# Shaping a minibinder for the B12-binding domain of methylmalonyl-CoA mutase

Our target is the B12-binding domain of a bacterial methylmalonyl-CoA mutase: MSGKRILMAKTGLDGHWRGPTIVARALRDAGFEVIMIGMARPEEVVQACVDEDVDLVGLNIGGHIDVAVRAVTALREERPELPVFCGGVVPPHAKRKLEALGVEVYPPGSQLPDIVGAARRLTGLG

Our starting design is a minibinder of 66 residues: PAIRIRFGAEGLSEEEAERRLREFFAQAGKEMAKLALENYDEIFLNSKSKRYKEIVKRLAKERLAQ

A model of the two together, with the target as the first chain:
Amino acid sequence: MSGKRILMAKTGLDGHWRGPTIVARALRDAGFEVIMIGMARPEEVVQACVDEDVDLVGLNIGGHIDVAVRAVTALREERPELPVFCGGVVPPHAKRKLEALGVEVYPPGSQLPDIVGAARRLTGLG
Amino acid sequence: PAIRIRFGAEGLSEEEAERRLREFFAQAGKEMAKLALENYDEIFLNSKSKRYKEIVKRLAKERLAQ
Repeated sequence: MSGKRILMAKTGLDGHWRGPTIVARALRDAGFEVIMIGMARPEEVVQACVDEDVDLVGLNIGGHIDVAVRAVTALREERPELPVFCGGVVPPHAKRKLEALGVEVYPPGSQLPDIVGAARRLTGLG
Repeated sequence: PAIRIRFGAEGLSEEEAERRLREFFAQAGKEMAKLALENYDEIFLNSKSKRYKEIVKRLAKERLAQ
């Protein structure tokens, strides 16, 4: 058991939940406690991070890039040291914005071991 | 290690919280409904209300039946 807690938040309004569900299961199987929230507004992402005292935020971005950027911006104000990674379809302009905010971007086709490895590294487990 | 599914019900009426949960499962599809039922006892709502847990269970089952 890792003792680390990950918030997985879907900020998009699309119906593409298979990927986030697969990732959540892989993270659970790797020993993380995973809290999932969907259709999340930026303030809901921040509130969940505070309430659950998470060690990492994973954002699933689908179609509503501005919501995701606002969520990360709010997280940087509230928990500036909290690591964030993201996945889903992320256009190049959005990728640049998110990386400028310190977010690691995992595009479609990223492998589960790489995502789990990132979670371990970002939470200080290796 | 666990998966918990969190819904922000703080400050919402039960009616409004149920509407958001219906929209969530309608959009999230069968995979999320299955995940919710697999982790039912670890489902977290911003309320400790047993009613909210039963609503999540019911709506997940309805989604799987579609």

The site combines a target strand, running from E33 to G38, with a helix that presents W17, T21 and the basic residues R18, R25 and R28. Another target helix supplies the acidic D51 and E52. The binder lays its first strand along the target's strand and brings two helices against the neighbouring surface.

All the structures and outcomes we discuss are computed, and none is measured. Each variant changes binder residues in the parent, the best design so far, and is compared with that parent.

## The helix face and the paired strand

We begin with E31->D/N39->E, in the binder's second helix, which is expected to reduce affinity. In the parent, E31 forms a salt bridge with the target's R18, while N39 only grazes target R28. The variant cannot be placed reliably, so we have no new contacts to explain the loss. We keep the starting design.

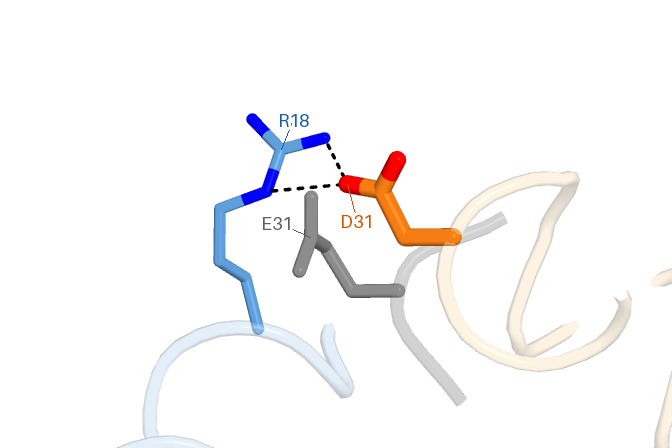
E31->D beside target R18, with the old side chain in gray, the new one in orange and the target's residues in blue. These views use one predicted model apiece and draw its polar contacts as dashes; the description keeps to bonds found in a majority of the models.

Next, P1->I/F24->H/E31->D is predicted to bind more weakly. The parent's terminal P1 rests against target M1, R28 and G31, and F24, in the first helix, meets target W17. No dependable pose emerges. A more polar ring at 24 or a shorter acid at 31 could contribute, but neither is tested alone.

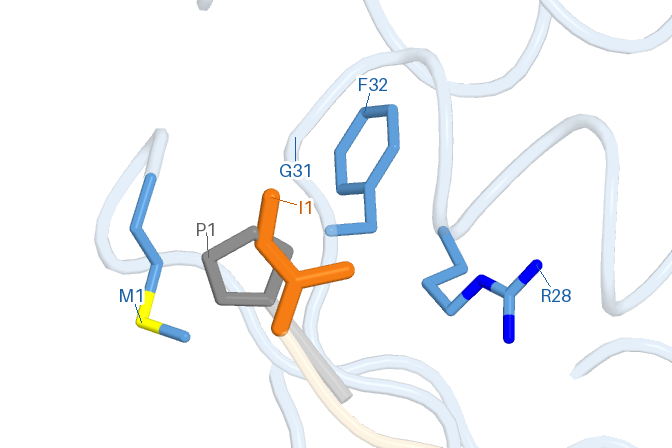
P1->I with target M1, R28, G31 and F32.

P1->L/R4->L is expected to hurt. On the binder's strand, R4 pairs its charge with target E33 and E52, despite lying near the target's positive R5. Leucine could keep the backbone hydrogen bonds but cannot make those salt bridges, which may be why the model finds no convincing arrangement.

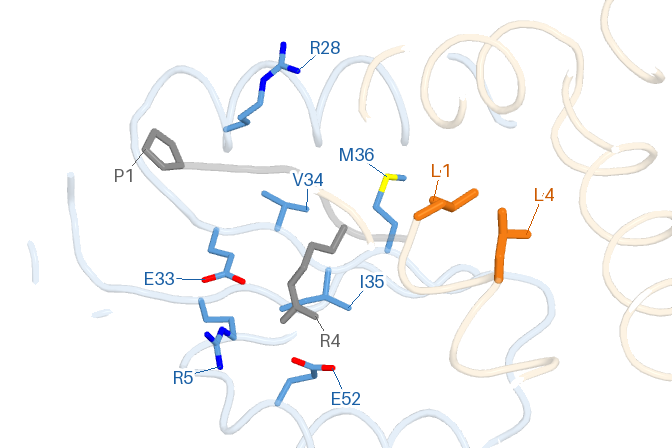
P1->L/R4->L laid onto the parent's pose, near target R5, R28, E33 and E52.

With I3->V/R6->V, the design is less likely to bind, by the model. The parent's I3 nestles among target A24, R25, R28 and M36, while R6 stretches over target I35 and I37 to the acids D51 and E52. Valine generally suits a strand, but may be too short for these jobs. The variant's placement is uncertain.

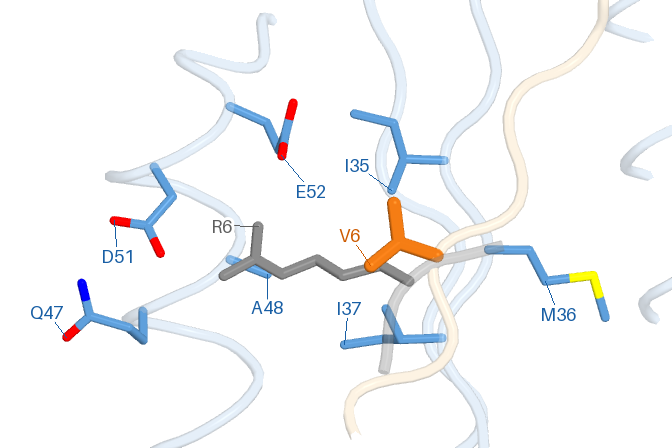
R6->V with target I35, I37, A48, D51 and E52.

## Around the target's methionines and arginines

Q27->R/L35->F/N39->E is predicted to bind far more tightly. Position 27, in the first helix, stays against target M39. In the second helix, F35 retains leucine's contacts with target T21 and M36 and also reaches R25. Binder E39 now forms salt bridges with target R25 and R28.

The pose shifts too: binder I5 meets target M36 and binder F24 meets target M39, while binder M32 leaves target M36. A broader hydrophobic side chain and a complementary charge plausibly both help, though we cannot divide the credit. This variant becomes the parent.

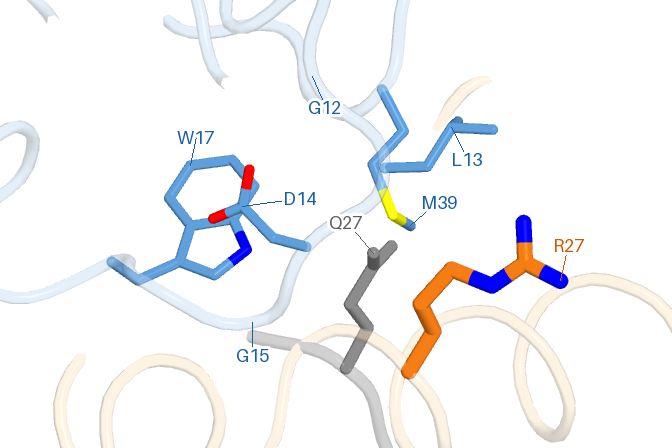
Q27->R near target L13, W17 and M39.

R4->M/I5->V/E31->Y is expected to reduce affinity sharply. It removes the charges that pair with target E33, E52 and R18, and trims the strand residue touching target M36. With no trustworthy pose to inspect, we can only suspect the missing salt bridges.

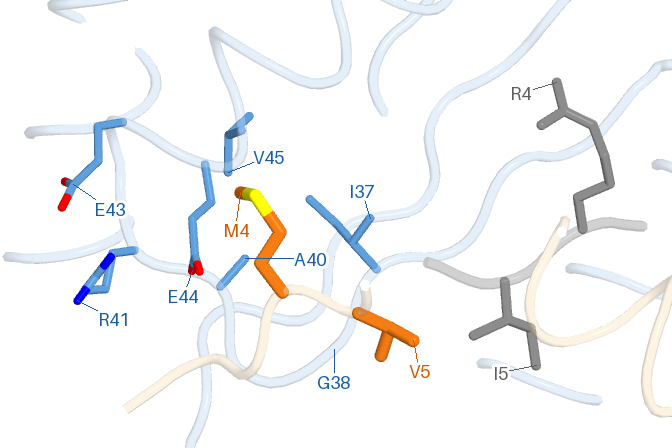
R4->M/I5->V laid onto the parent's pose, with target I37, G38, R41 and E44 among the residues drawn.

The model expects R27->Q/E38->D to hurt. Binder Q27 still touches target M39 and adds a hydrogen bond to the backbone of target L13, and binder D38 preserves the salt bridge to target R25. Elsewhere, binder I5 loses target M36. That loss may matter, but the contacts at the changed positions offer no clear explanation.

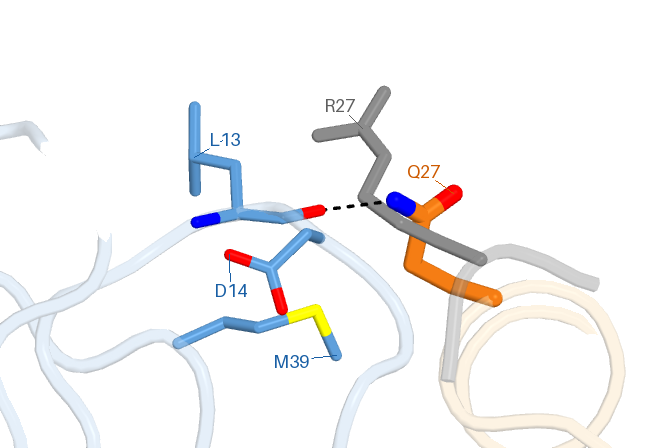
R27->Q with target L13, D14 and M39.

R4->K/F35->L is predicted to bind much more weakly, and its position on the target is unresolved. Lysine keeps the charge facing target E33 and E52, but lacks arginine's broad hydrogen-bonding group. Leucine offers less surface than phenylalanine to target T21, R25 and M36. Either difference could be responsible.

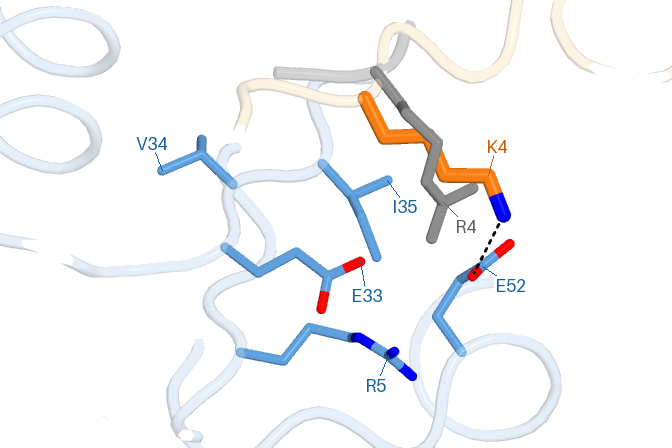
R4->K with target R5, E33, V34, I35 and E52.

Now take A2->G/I5->V, which is expected to enhance affinity. At the start of the binder's strand, G2 keeps the backbone hydrogen bond to target V34 and adds one to F32. Binder V5 still touches target M36, and binder E31 gains a hydrogen bond to the backbone of target R18. Perhaps glycine's flexibility lets the strands pair further. We carry both changes forward.

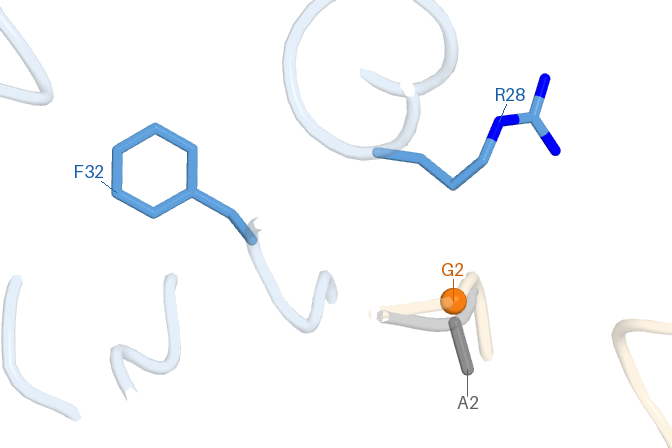
A2->G beside target R28 and F32.

## The flanks of the site

R6->E/E31->I/M32->S makes binding far less likely, by the model. The parent's R6 pairs with target D51 and E52, so glutamate would bring like charges together. In the second helix, E31 and M32 lie against target R18 and W17, respectively. No reliable complex is predicted; repulsion is a reasonable guess, but the helix changes may contribute.

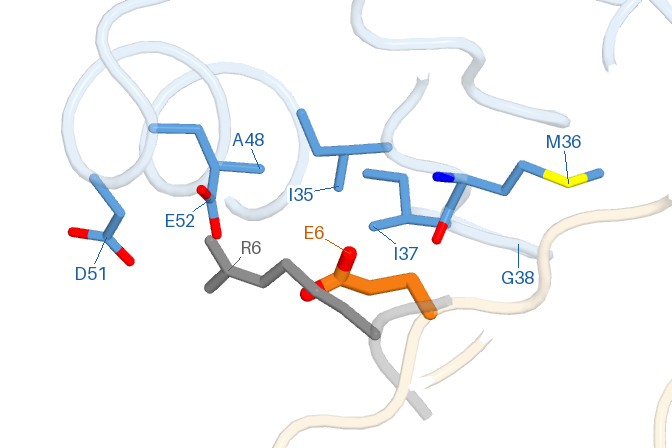
R6->E laid onto the parent's pose, near target I35, I37, D51 and E52.

For E39->N/E42->Q, the prediction is much weaker binding. In the parent's second helix, E39 bridges to target R25 and R28, and E42 also pairs with R28. The amides can form hydrogen bonds but carry no charge, and the model cannot settle on a pose. This suggests that negative charge matters along this stretch.

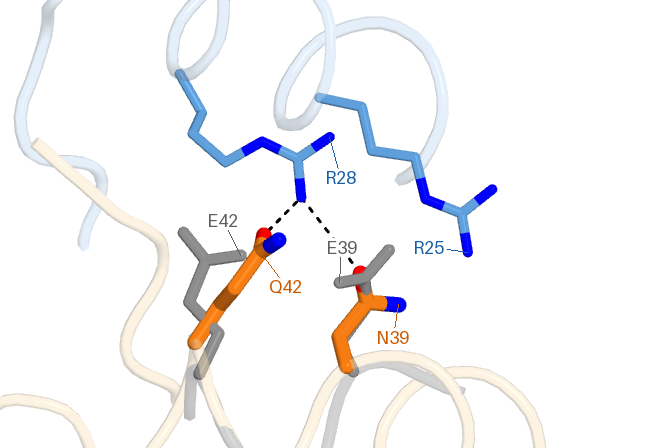
E39->N/E42->Q with target R25 and R28.

R27->L/A36->I/N46->Q is expected to help. Binder L27 touches target M39, as arginine does in the parent, and a nonpolar side chain is a natural partner for methionine. Position 36 in the second helix and position 46 in a loop have no lasting target contact, before or after. The contacts therefore do not single out a cause. All three changes enter the parent.

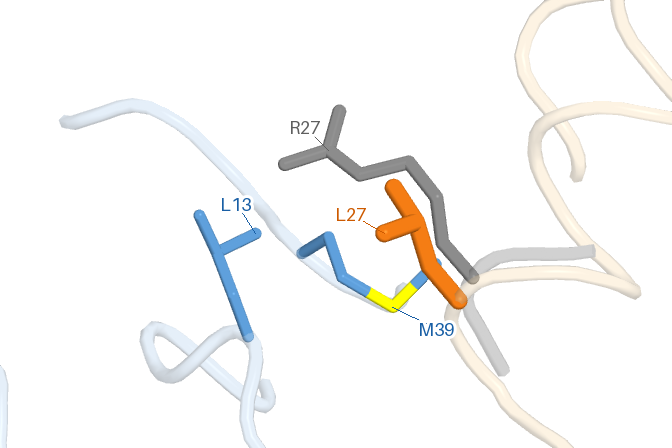
R27->L with target L13 and M39.

A large drop in affinity is predicted for A9->V/E16->Q/E42->V. Binder positions 9 and 16, in a loop and the first helix, remain off the interface, while V42 gives up the salt bridge to target R28. The binder's strand also loses contacts: G2 with target F32, V5 with target M36, and the packing of R6 against target D51. A new salt bridge from binder R20 to target E44 apparently cannot compensate.

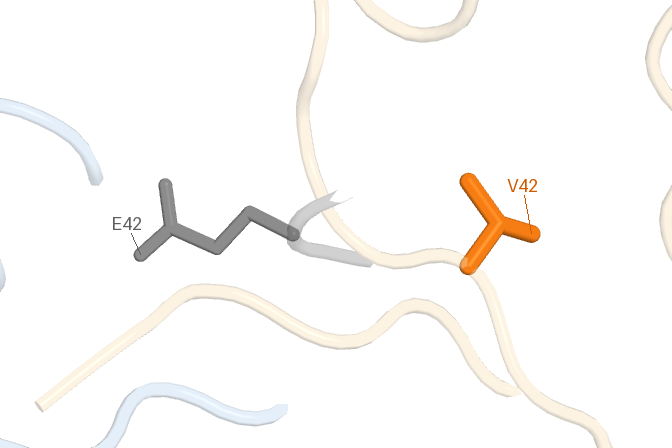
E42->V, with the parent laid onto the variant's pose and no target residue near enough to draw.

F24->I/E38->R/E42->I is far less likely to bind, by the model, and yields no credible pose. The parent's F24 leans on target M39, while E38 and E42 pair with target R25 and R28. Reversing one charge and removing the other probably spoils that match, though losing the aromatic ring could also count.

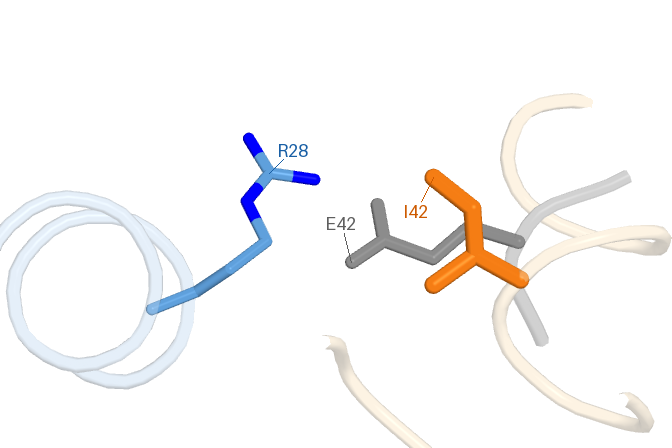
E42->I beside target R28.

## Along the target helix from W17 to R28

E31->D/K34->R/Y40->F, all in the second helix, is expected to reduce affinity. In this parent, E31 only brushes target W17 and R18, whereas D31 makes a salt bridge with R18. However, position 34, previously clear of the target, now puts a positive charge near that same arginine, which may offset the gain. Position 40 stays out of contact.

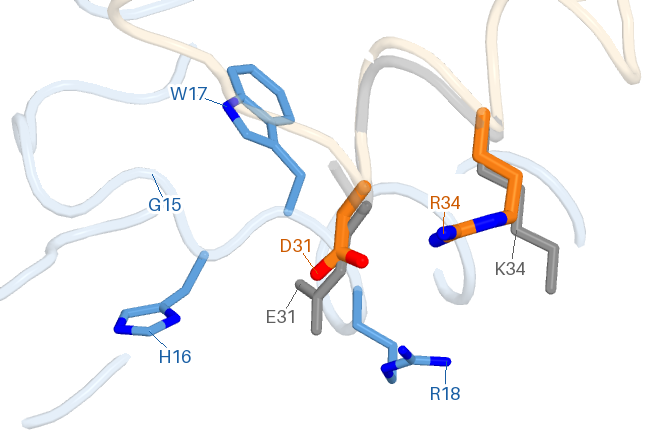
E31->D/K34->R with target G15, H16, W17 and R18.

E31->F/E38->K/E39->R is predicted to bind far more weakly. It puts a bulky ring at the edge of the interface and makes the partners of target R25 and R28 positive. We have no dependable structure, but repulsion from those arginines is a likely contributor.

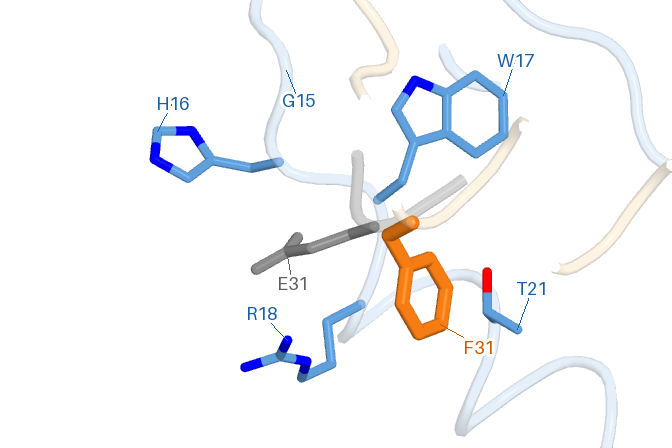
E31->F near target H16, W17, R18 and T21.

What about E31->D/F35->L/E39->D? It is expected to hurt greatly, and the binder's placement is left in doubt. Every charge is preserved, but each side chain shrinks. The parent's F35 spans target T21, R25 and M36, and its E39 reaches target R25 and R28, so we may infer that size and reach matter alongside charge.

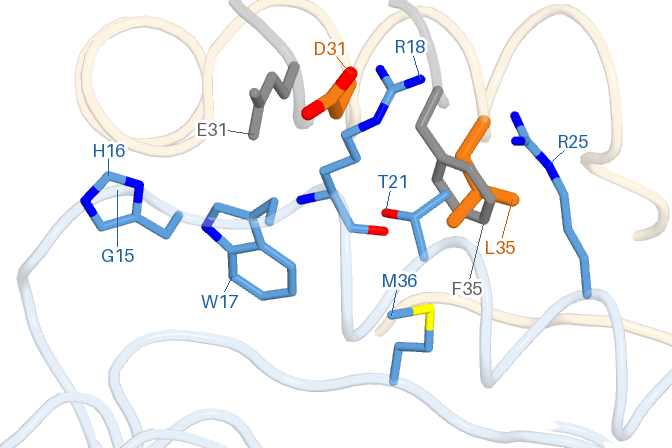
E31->D/F35->L with target W17, R18, T21, R25 and M36.

With A28->W/E42->D, predicted affinity falls steeply. In the first helix, W28 keeps alanine's contacts with target W17 and M39 and adds G38, but binder F24 loses target M39. Binder D42 still pairs with target R28. The large ring may crowd its neighbours, or the shorter acid may pair less well; the contacts cannot decide between these.

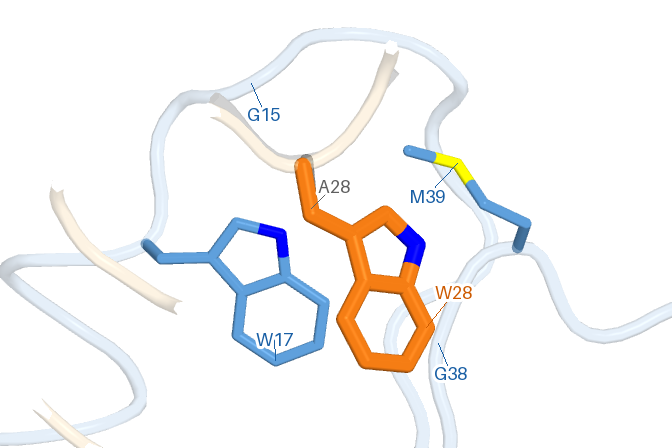
A28->W with target G15, W17, G38 and M39.

E31->L/E38->Q is much less likely to bind, by the model, which cannot position it with confidence. The parent's E31 makes only glancing contact, whereas E38 forms a salt bridge with target R25. Losing that bridge is a plausible cause, as is having less negative charge facing a basic helix. The parent stays.

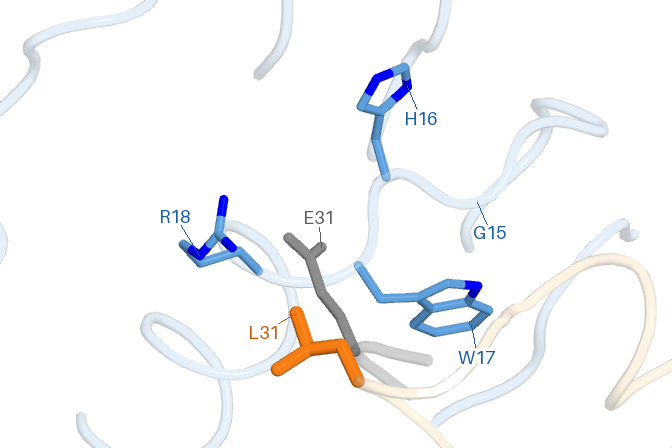
E31->L with target G15, H16, W17 and R18.

## The whole interface

The best design overall comes from the R27->L/A36->I/N46->Q variant: PGIRVRFGAEGLSEEEAERRLREFFALAGKEMAKFILEEYDEIFLQSKSKRYKEIVKRLAKERLAQ

Relative to the start, it carries A2->G/I5->V/Q27->L/L35->F/A36->I/N39->E/N46->Q. Its interface is modelled with confidence, and it is predicted to bind far more tightly than the starting design.

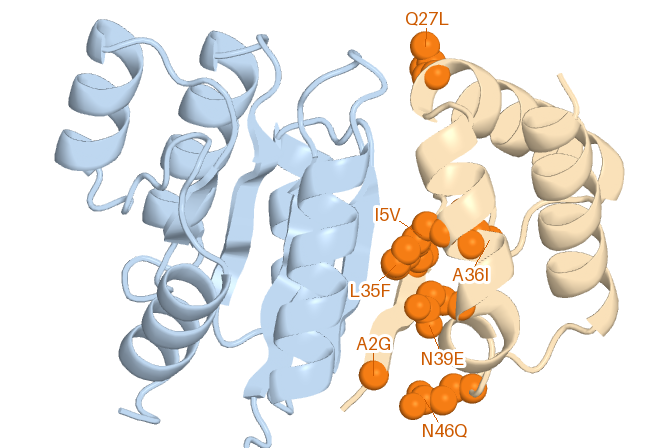
The final complex, with the target in pale blue, the binder in pale orange and side chains that differ from the start as orange spheres.

So what does this target want? Because the changes come in groups, our reading of each position is an inference. The predictions favor a binder strand whose backbone pairs with target F32, V34 and M36, with glycine at 2, isoleucine at 3 and valine at 5. They favor arginines at 4 and 6, long enough to reach target E33, D51 and E52.

On the binder's helices, they favor a hydrophobic patch: F24, L27 and a small A28 around target M39, M32 against target W17, and an aromatic F35 over target T21, R25 and M36. Beside that patch, glutamates at 38, 39 and 42 meet target R25 and R28. Glutamate is also the safer choice at 31, although its final contact is light.

The predictions argue against neutralizing, reversing or shortening those acids, replacing the strand's arginines, shrinking position 35 or putting a large ring at 28.